User: A phenylalanine near the end of the target's chain sits ringed by a nanobody's side chains. The target is an RNA polymerase sigma-70 region 4 domain-containing protein.

Target: MANQGASGVENADLPRTEWERLIDEWIFNERDRGILKRRLLDGITFERLAEEFDLSERHVKNIVYKGTDKIFKHI

Starting nanobody: QVQLQESGGGLVQAGGSLRLSCAASGRTDDIFIMAWFRQTPGKEREFVAAIAWRSGDTLYADSVKGRLTISRGNAKNTVSLQMNVLKPDDTAVYYCAALALGGGLNYRYWGQGTQVTVSS

This is the structural model for those sequences.
């Protein structure tokens, strides 16, 4: 029987789909999901995201850091 | 860019202990996860342990749980791997790696590795 596991962080080459699943599962705010996906998966800078979402850079960083902390807790 | 430098490897007898250290420099604010991997001759690289850079939460491979401990080190921007009750099977090159924001969610930054050899 296949085991569930926290294999995503353990891999040197984590698939994009696994990170998308974690973000969708544990980040409930749609805007925050979008910011996280663009920062983590697409490599868009904090500065560009602040511009795109009409938020301060500090606010974007807070969203991203809180989001990554939550994702780590649920892998 | 993030630069990683391992230290603390060496020879140790079975049952002994060793502490590895990894120092990060450069854009350390971009680090999300720091991890230790190891590689033995003829085998693929194996995950050992990870620590979330900001929260300090940890994750371990089942094979090392209870014997190896990852933590933030005493010095700024360092992590440590405390290795207890070492076995010959723990012999490997140990690599420090960083999973950084904006890197496509992979371990982009790697140290050069430090050899750990456990004799029986």
């Amino acid at each position: 029987m296949a085991n569930q596991g926290a294999s995503g962080v353990e891999n040197a080459d984590l698939p994009r789909t696994e990170w998308e699943r974690l973000i969708d599962e544990w980040i409930f705010n749609e805007r925050d999901r979008g910011i996280l996906k663009r920062r983590l998966l697409d490599g868009i800078t904090f500065e560009r995201l602040a511009e795109e979402f009409d938020l301060s850079e500090r606010h974007v960083k807070n969203i991203v850091y809180k989001g990554t902390d939550k994702i780590f807790k649920h892998i | 860019q993030v630069q990683l430098q391992e230290s603390g490897g060496g020879l140790v007898q079975a049952g002994g202990s060793l502490r590895l250290s990894c120092a990060a420099s450069g854009r350390t604010d971009d680090i999300f996860i720091m991890a230790w991997f190891r590689q033995t001759p003829g085998k693929e690289r194996e995950f050992v342990a990870a620590i979330a850079w900001r929260s300090g939460d940890t994750l371990y491979a089942d094979s090392v749980k209870g014997r190896l401990t990852i933590s933030r080190g005493n010095a700024k921007n360092t992590v440590s791997l405390q290795m207890n009750v070492l076995k010959p099977d723990d012999t490997a090159v140990y690599y420090c790696a960083a999973l950084a924001l904006g890197g496509g969610l992979n371990y982009r930054y790697w140290g050069q590795g430090t050899q750990v050899t456990v004799s029986s």

How do they meet?

Model: That residue is target Phe72, met by the binder's CDR1 and CDR2, while CDR3 lies against target Trp19, Leu40 and Leu41. Numbering is sequential along each chain, with no antibody scheme. Every structure and binding verdict here is computed, not measured.

User: The first candidate is L99V+Y107N, in CDR3. Leu99 has no steady contact, while Tyr107 hydrogen-bonds to target Val9's backbone and packs on target Val9 and Ala12. Does this compromise predicted binding?

Model: Yes, severely. No reliable pose emerges. Small, polar asparagine may cover that nonpolar patch poorly, though either substitution could be responsible.

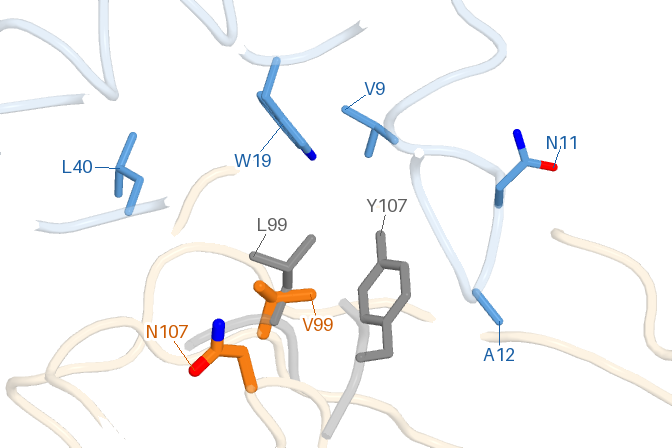
L99V+Y107N laid onto the earlier pose near target Val9, Ala12 and Trp19, with old side chains gray, new ones orange and target residues blue. In every panel, a dashed line is a polar contact in that particular model; a bond that most other predictions lack is treated as absent in the text.

User: I51V+Y107R changes that tyrosine and CDR2's Ile51, which grazes target Phe72. Is it predicted to be neutral?

Model: No, it's very detrimental, and the binder's placement is uncertain. A charge may suit the patch badly, but the valine's effect isn't separated.

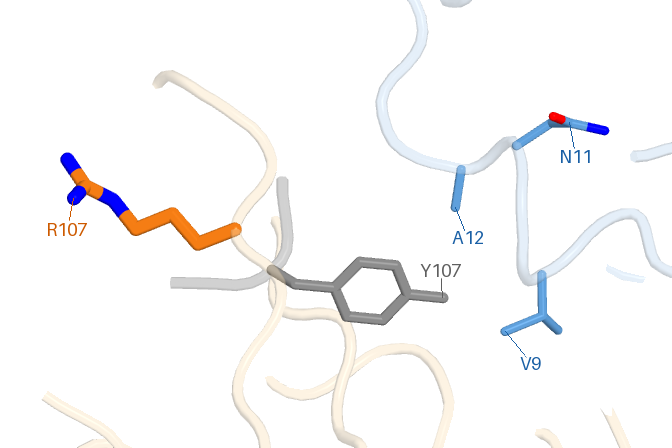
Y107R near target Val9, Asn11 and Ala12.

User: In CDR2, Ser55 brushes target Asp69 and Asp57 rests on target Phe72. Is predicted binding lower or higher after S55H+D57Y?

Model: Lower. With no dependable pose, I can only suggest that the added rings crowd the target's helix.

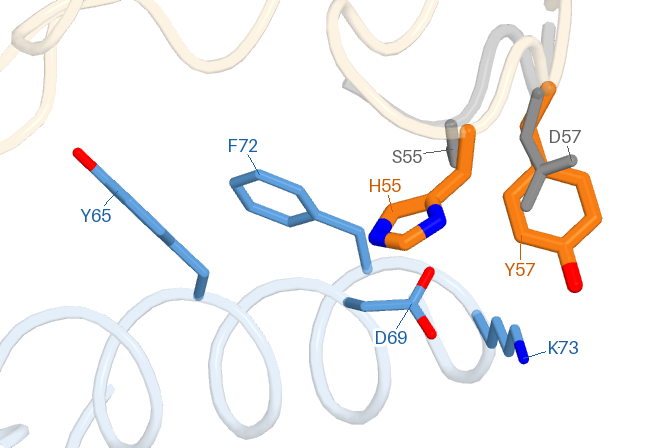
S55H+D57Y near target Tyr65, Asp69 and Phe72.

User: CDR3's Leu101 packs on target Leu40. Could L101F give a tighter hold in the model?

Model: Yes, a tighter hold. Phe101 keeps target Leu40 and also reaches target Arg39 and Thr68, while binder Gly102 gains a backbone hydrogen bond with Leu40. The broader ring probably fills this space better and settles the loop. This becomes the running best.

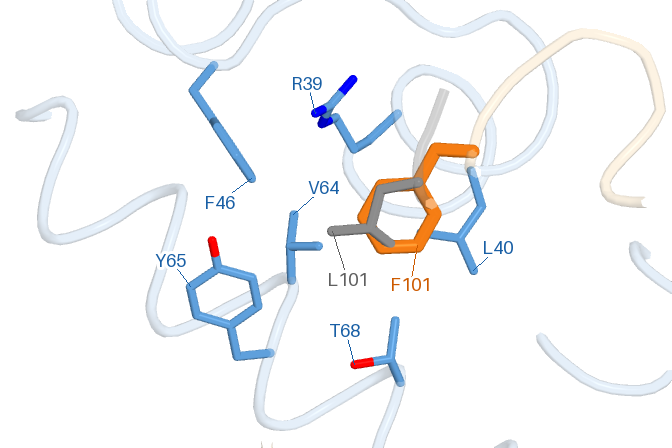
L101F among target Arg39, Leu40 and Thr68.

User: Binder Arg54 lies against target Tyr65, and binder Leu59 against target Val9. Does R54L+L59E undermine the running best's predicted binding?

Model: Yes, it does. Both contacts persist, and Glu59 adds target Phe72, but that puts a charge against nonpolar groups. Binder Asp57 also nears the like-charged target Asp69. Either could outweigh binder Ser55's new hydrogen bond to Asp69.

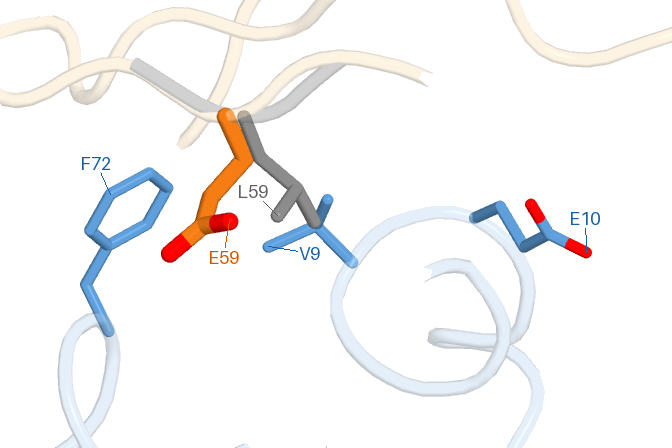
L59E near target Val9, Glu10 and Phe72.

User: F101W+G104N replaces the new phenylalanine and CDR3's Gly104, which skims target Leu14, Trp19 and Leu41. Does it compromise modelled binding?

Model: Yes, badly. Trp101 keeps target Leu40 and Thr68 but loses Arg39, and Asn104 finds no steady partner. The larger ring may fit less well, or the loop may need glycine's flexibility.

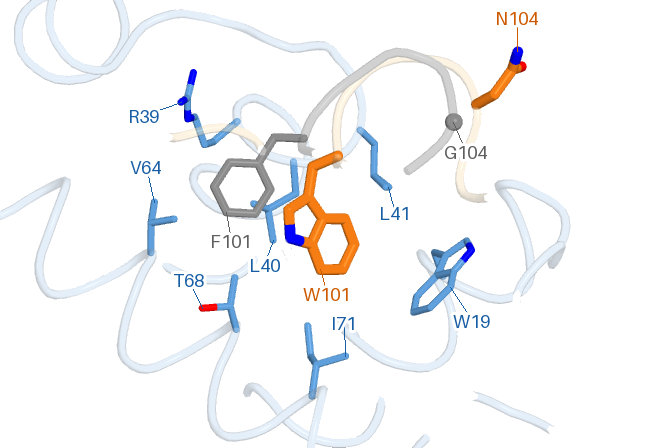
F101W+G104N near target Trp19, Arg39, Leu40 and Thr68.

User: Binder Ala52 packs on target Phe72. Is A52I a neutral change in the predictions?

Model: No, it's highly detrimental, leaving no trustworthy pose. A methyl group already reaches the ring, so a branched side chain probably lacks room.

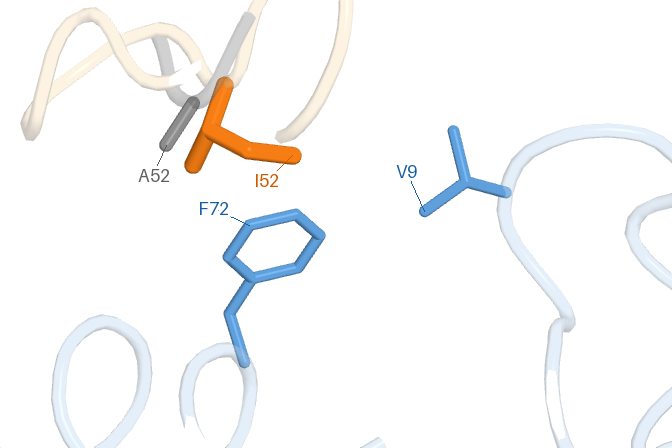
A52I near target Val9 and Phe72.

User: D57T+L99M changes the aspartate on target Phe72 and the leucine without a steady contact. Is expected binding lower or higher?

Model: Much lower. Thr57 still meets Phe72, and Met99 just reaches target Gly8. However, binder Phe32 leaves Phe72 and binder Ile33 leaves target Val9, so weakened CDR1 packing may be the cost.

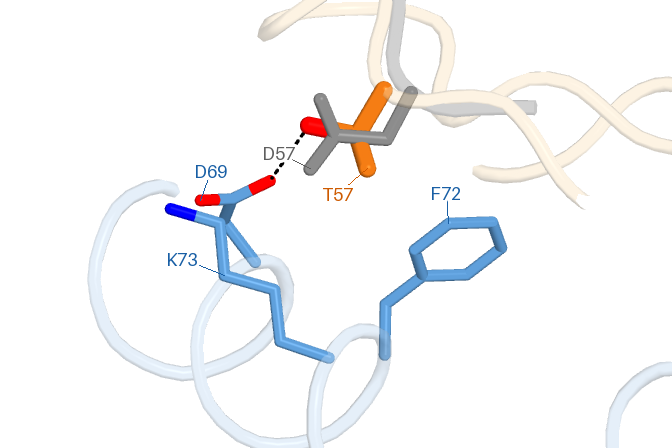
D57T near target Asp69, Phe72 and Lys73.

User: Binder Gly102 bonds to target Leu40's backbone, and binder Asn106 grazes target Ala12. Could G102V+N106G tighten the predicted hold?

Model: No, it loosens it. Val102 loses that bond and only brushes target Gly43, while Gly106 makes faint contacts. Binder Phe101 also loses target Arg39. Valine may resist the backbone shape that glycine allows.

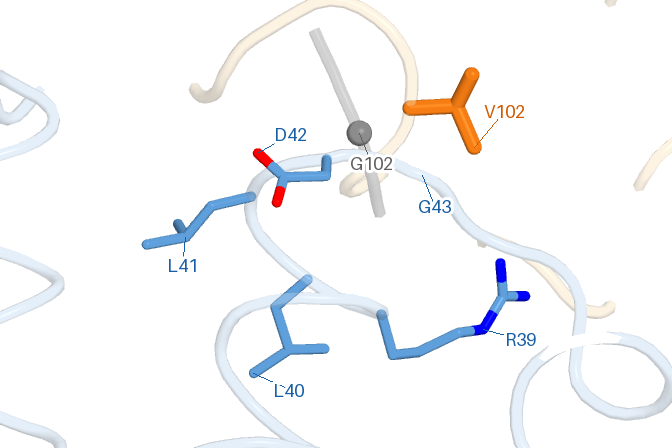
G102V near target Leu40, Leu41 and Gly43.

User: Does N106K, replacing just that asparagine by target Ala12, undermine predicted binding?

Model: No, it keeps pace. Lysine likewise only grazes Ala12, which probably explains the tie. It isn't carried forward.

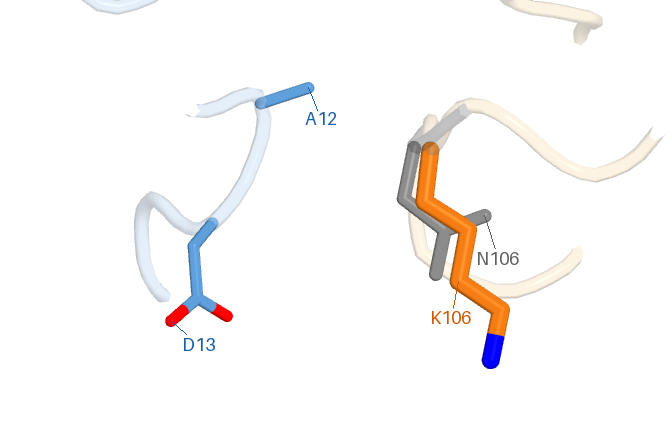
N106K near target Ala12 and Asp13.

User: S55L+Y107T replaces the serine by target Asp69 and the tyrosine touching target Val9 and Ala12. Does it compromise predicted binding?

Model: Yes, heavily, and no convincing pose forms. Leucine beside an acid and short threonine on the nonpolar patch are both plausible causes.

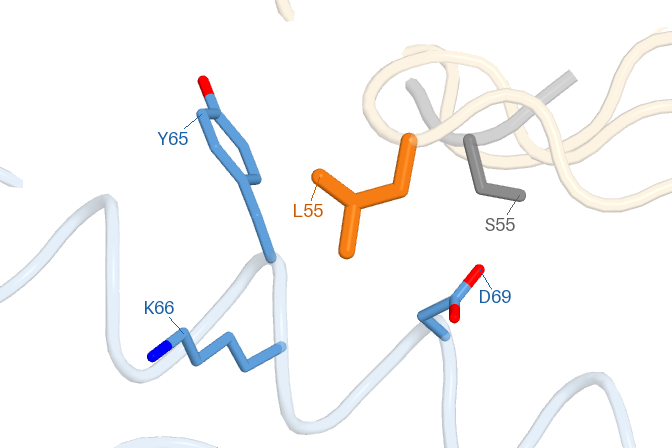
S55L near target Tyr65, Lys66 and Asp69.

User: Is G104L, at the glycine skimming target Leu14, Trp19 and Leu41, neutral in the model?

Model: No, it's detrimental. Leucine makes no lasting contact. As the only substitution, it suggests that glycine's backbone freedom matters here.

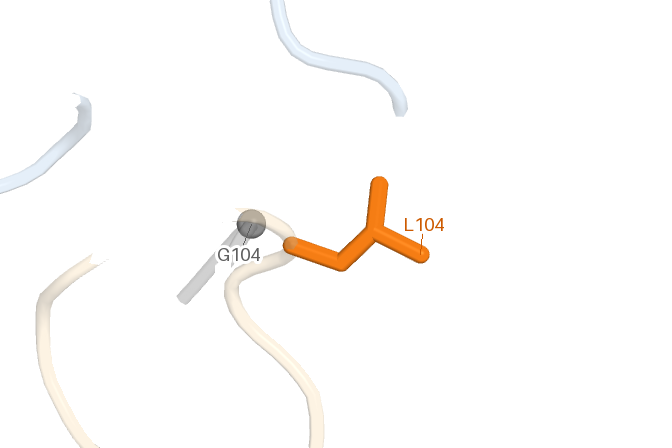
G104L, with no target residue close enough to be drawn.

User: F101W+G104W changes that glycine and the phenylalanine on target Arg39, Leu40 and Thr68. Is predicted binding lower or higher?

Model: Lower. The pose shifts, with Trp104 hydrogen-bonding to target Asp13 and packing on target Leu14 and Pro15. Trp101 trades target Arg39 for Trp19, binder Asp30 loses its salt bridge to Arg39, and binder Leu105 leaves target Leu41. The new contacts apparently don't repay those losses.

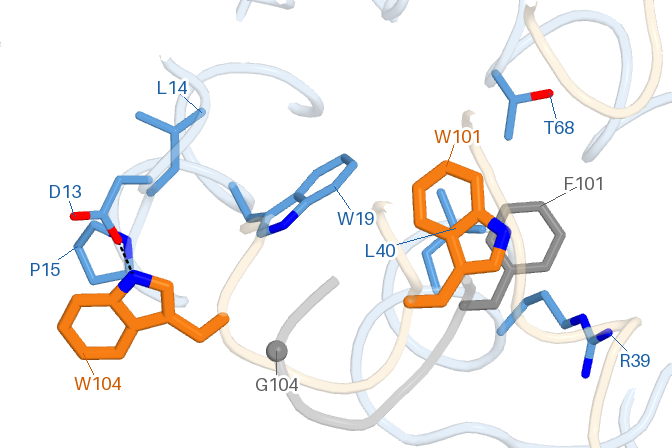
F101W+G104W near target Asp13, Leu14, Pro15, Trp19 and Leu40.

User: A52W+G102L replaces the alanine on target Phe72 and the glycine bonded to target Leu40. Could it tighten the modelled hold?

Model: No, the hold is far looser, with no credible pose. Both positions probably favor small residues, as their earlier variants suggest.

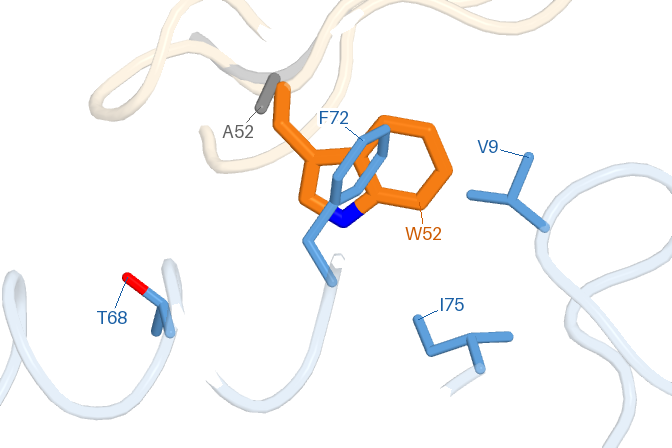
A52W laid onto the earlier pose near target Thr68, Phe72 and Ile75.

User: S55N+F101W changes the serine by target Asp69 and the ring on target Arg39, Leu40 and Thr68. Does it undermine predicted binding?

Model: Yes, greatly, and the pose is unresolved. Every candidate with Trp101 has lost ground, perhaps through excess bulk, but each carries another substitution.

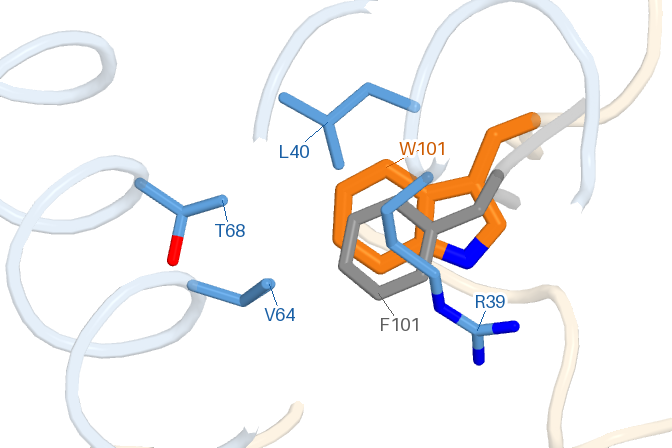
F101W near target Arg39, Leu40 and Thr68.

User: Binder Gly103 lightly touches target Leu41, as binder Asn106 does target Ala12. Does G103M+N106K compromise predicted binding?

Model: No, it's an improvement. Met103 bonds backbone to backbone with Leu41, and Lys106 hydrogen-bonds to target Leu14's backbone, though binder Ile33 leaves target Val9. Since N106K alone is neutral, methionine seems to drive the gain, alone or with lysine, perhaps by reshaping the loop. Both join the running best.

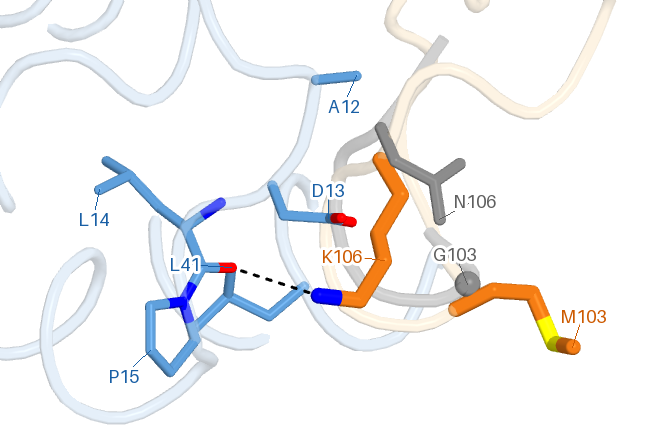
G103M+N106K near target Ala12, Leu14 and Leu41.

User: Binder Gly104 now bonds to target Leu41's backbone, and binder Arg54 still packs on target Tyr65. Is R54H+G104T predicted to be neutral?

Model: No, it's very detrimental. His54 keeps Tyr65, but Thr104 has no steady contact. Binder Leu105 and Lys106 lose their hydrogen bonds to target Trp19 and Leu14. A distorted CDR3 would fit the other Gly104 variants, although histidine may contribute.

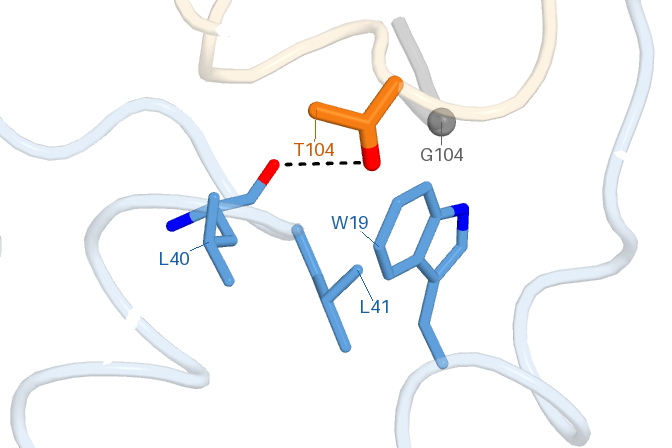
G104T near target Trp19, Leu40 and Leu41, with the old binder laid onto the new pose.

User: Y107L removes the tyrosine that bonds to target Val9 and packs on it and Ala12. Is predicted binding lower or higher?

Model: Neither; essentially the same. Leucine keeps only target Ala12, so the hydrogen bond seems dispensable here. Nonpolar bulk may be what asparagine, arginine and threonine fail to supply, though those came paired with other substitutions. Tyrosine stays.

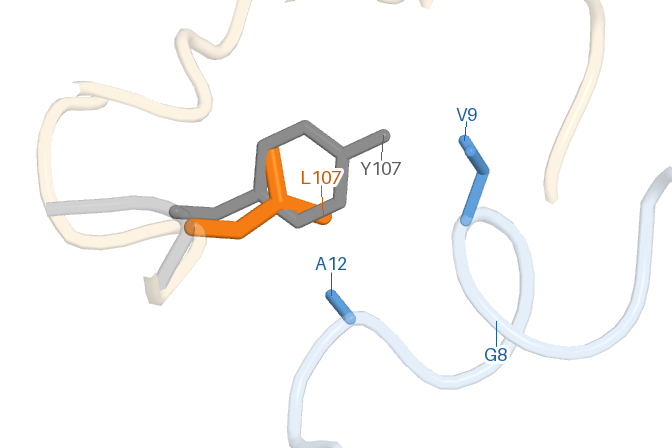
Y107L near target Gly8, Val9 and Ala12.

User: Binder Leu105 packs on target Trp19, Leu40 and Leu41, and its backbone bonds to Trp19. Could L105F tighten the predicted hold?

Model: No, it's far looser. Phenylalanine touches the same residues, but binder Met103 and Gly104 lose their bonds to target Leu41, and binder Lys106 its bond to target Leu14. The ring probably pries the loop away.

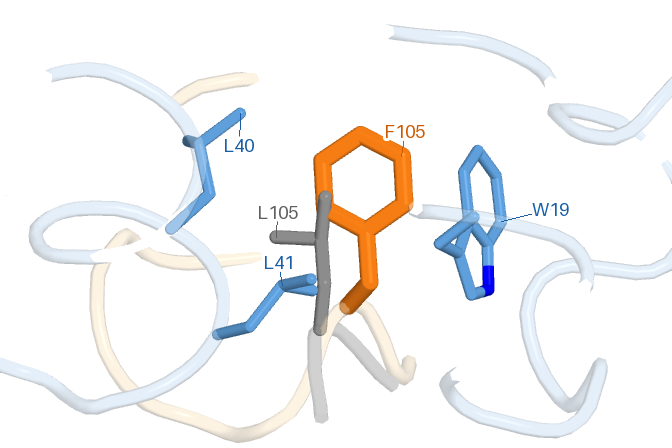
L105F against target Trp19, Leu40 and Leu41.

User: Which design is best overall?

Model: The one carrying L101F+G103M+N106K, with a confidently modelled interface and far better predicted binding than the start.

Final nanobody: QVQLQESGGGLVQAGGSLRLSCAASGRTDDIFIMAWFRQTPGKEREFVAAIAWRSGDTLYADSVKGRLTISRGNAKNTVSLQMNVLKPDDTAVYYCAALAFGMGLKYRYWGQGTQVTVSS

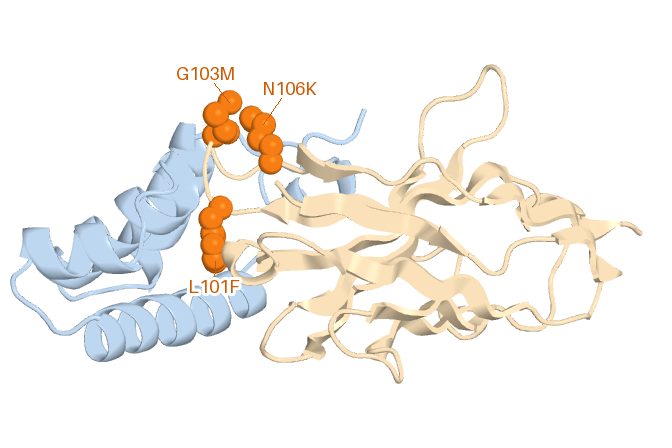
The whole final complex, with the target pale blue, the binder pale orange and side chains that differ from the start as orange spheres.

User: What does this target want from a binder?

Model: The predictions favor a CDR3 whose backbone, from Gly102 through Gly104, hydrogen-bonds to target Leu40 and Leu41. That goes with glycine at binder positions 102 and 104, and with Met103 alongside Lys106. Binder position 101 favors phenylalanine against target Arg39, Leu40 and Thr68, while 105 favors leucine against target Trp19, Leu40 and Leu41. Position 107 accepts tyrosine or leucine over target Ala12.

Around target Phe72, they favor keeping binder Phe32, Ile33, Asp57 and a small Ala52. Binder Asp30 pairs with target Arg39, and binder Arg54 and Leu59 cover target Tyr65 and Val9.

The clearest things to avoid are bulk at binder position 52, any side chain at 104 and a ring at 105. Paired substitutions argue less firmly against tryptophan at 101, larger residues at 55 and 102, and polar or charged replacements at 59 and 107.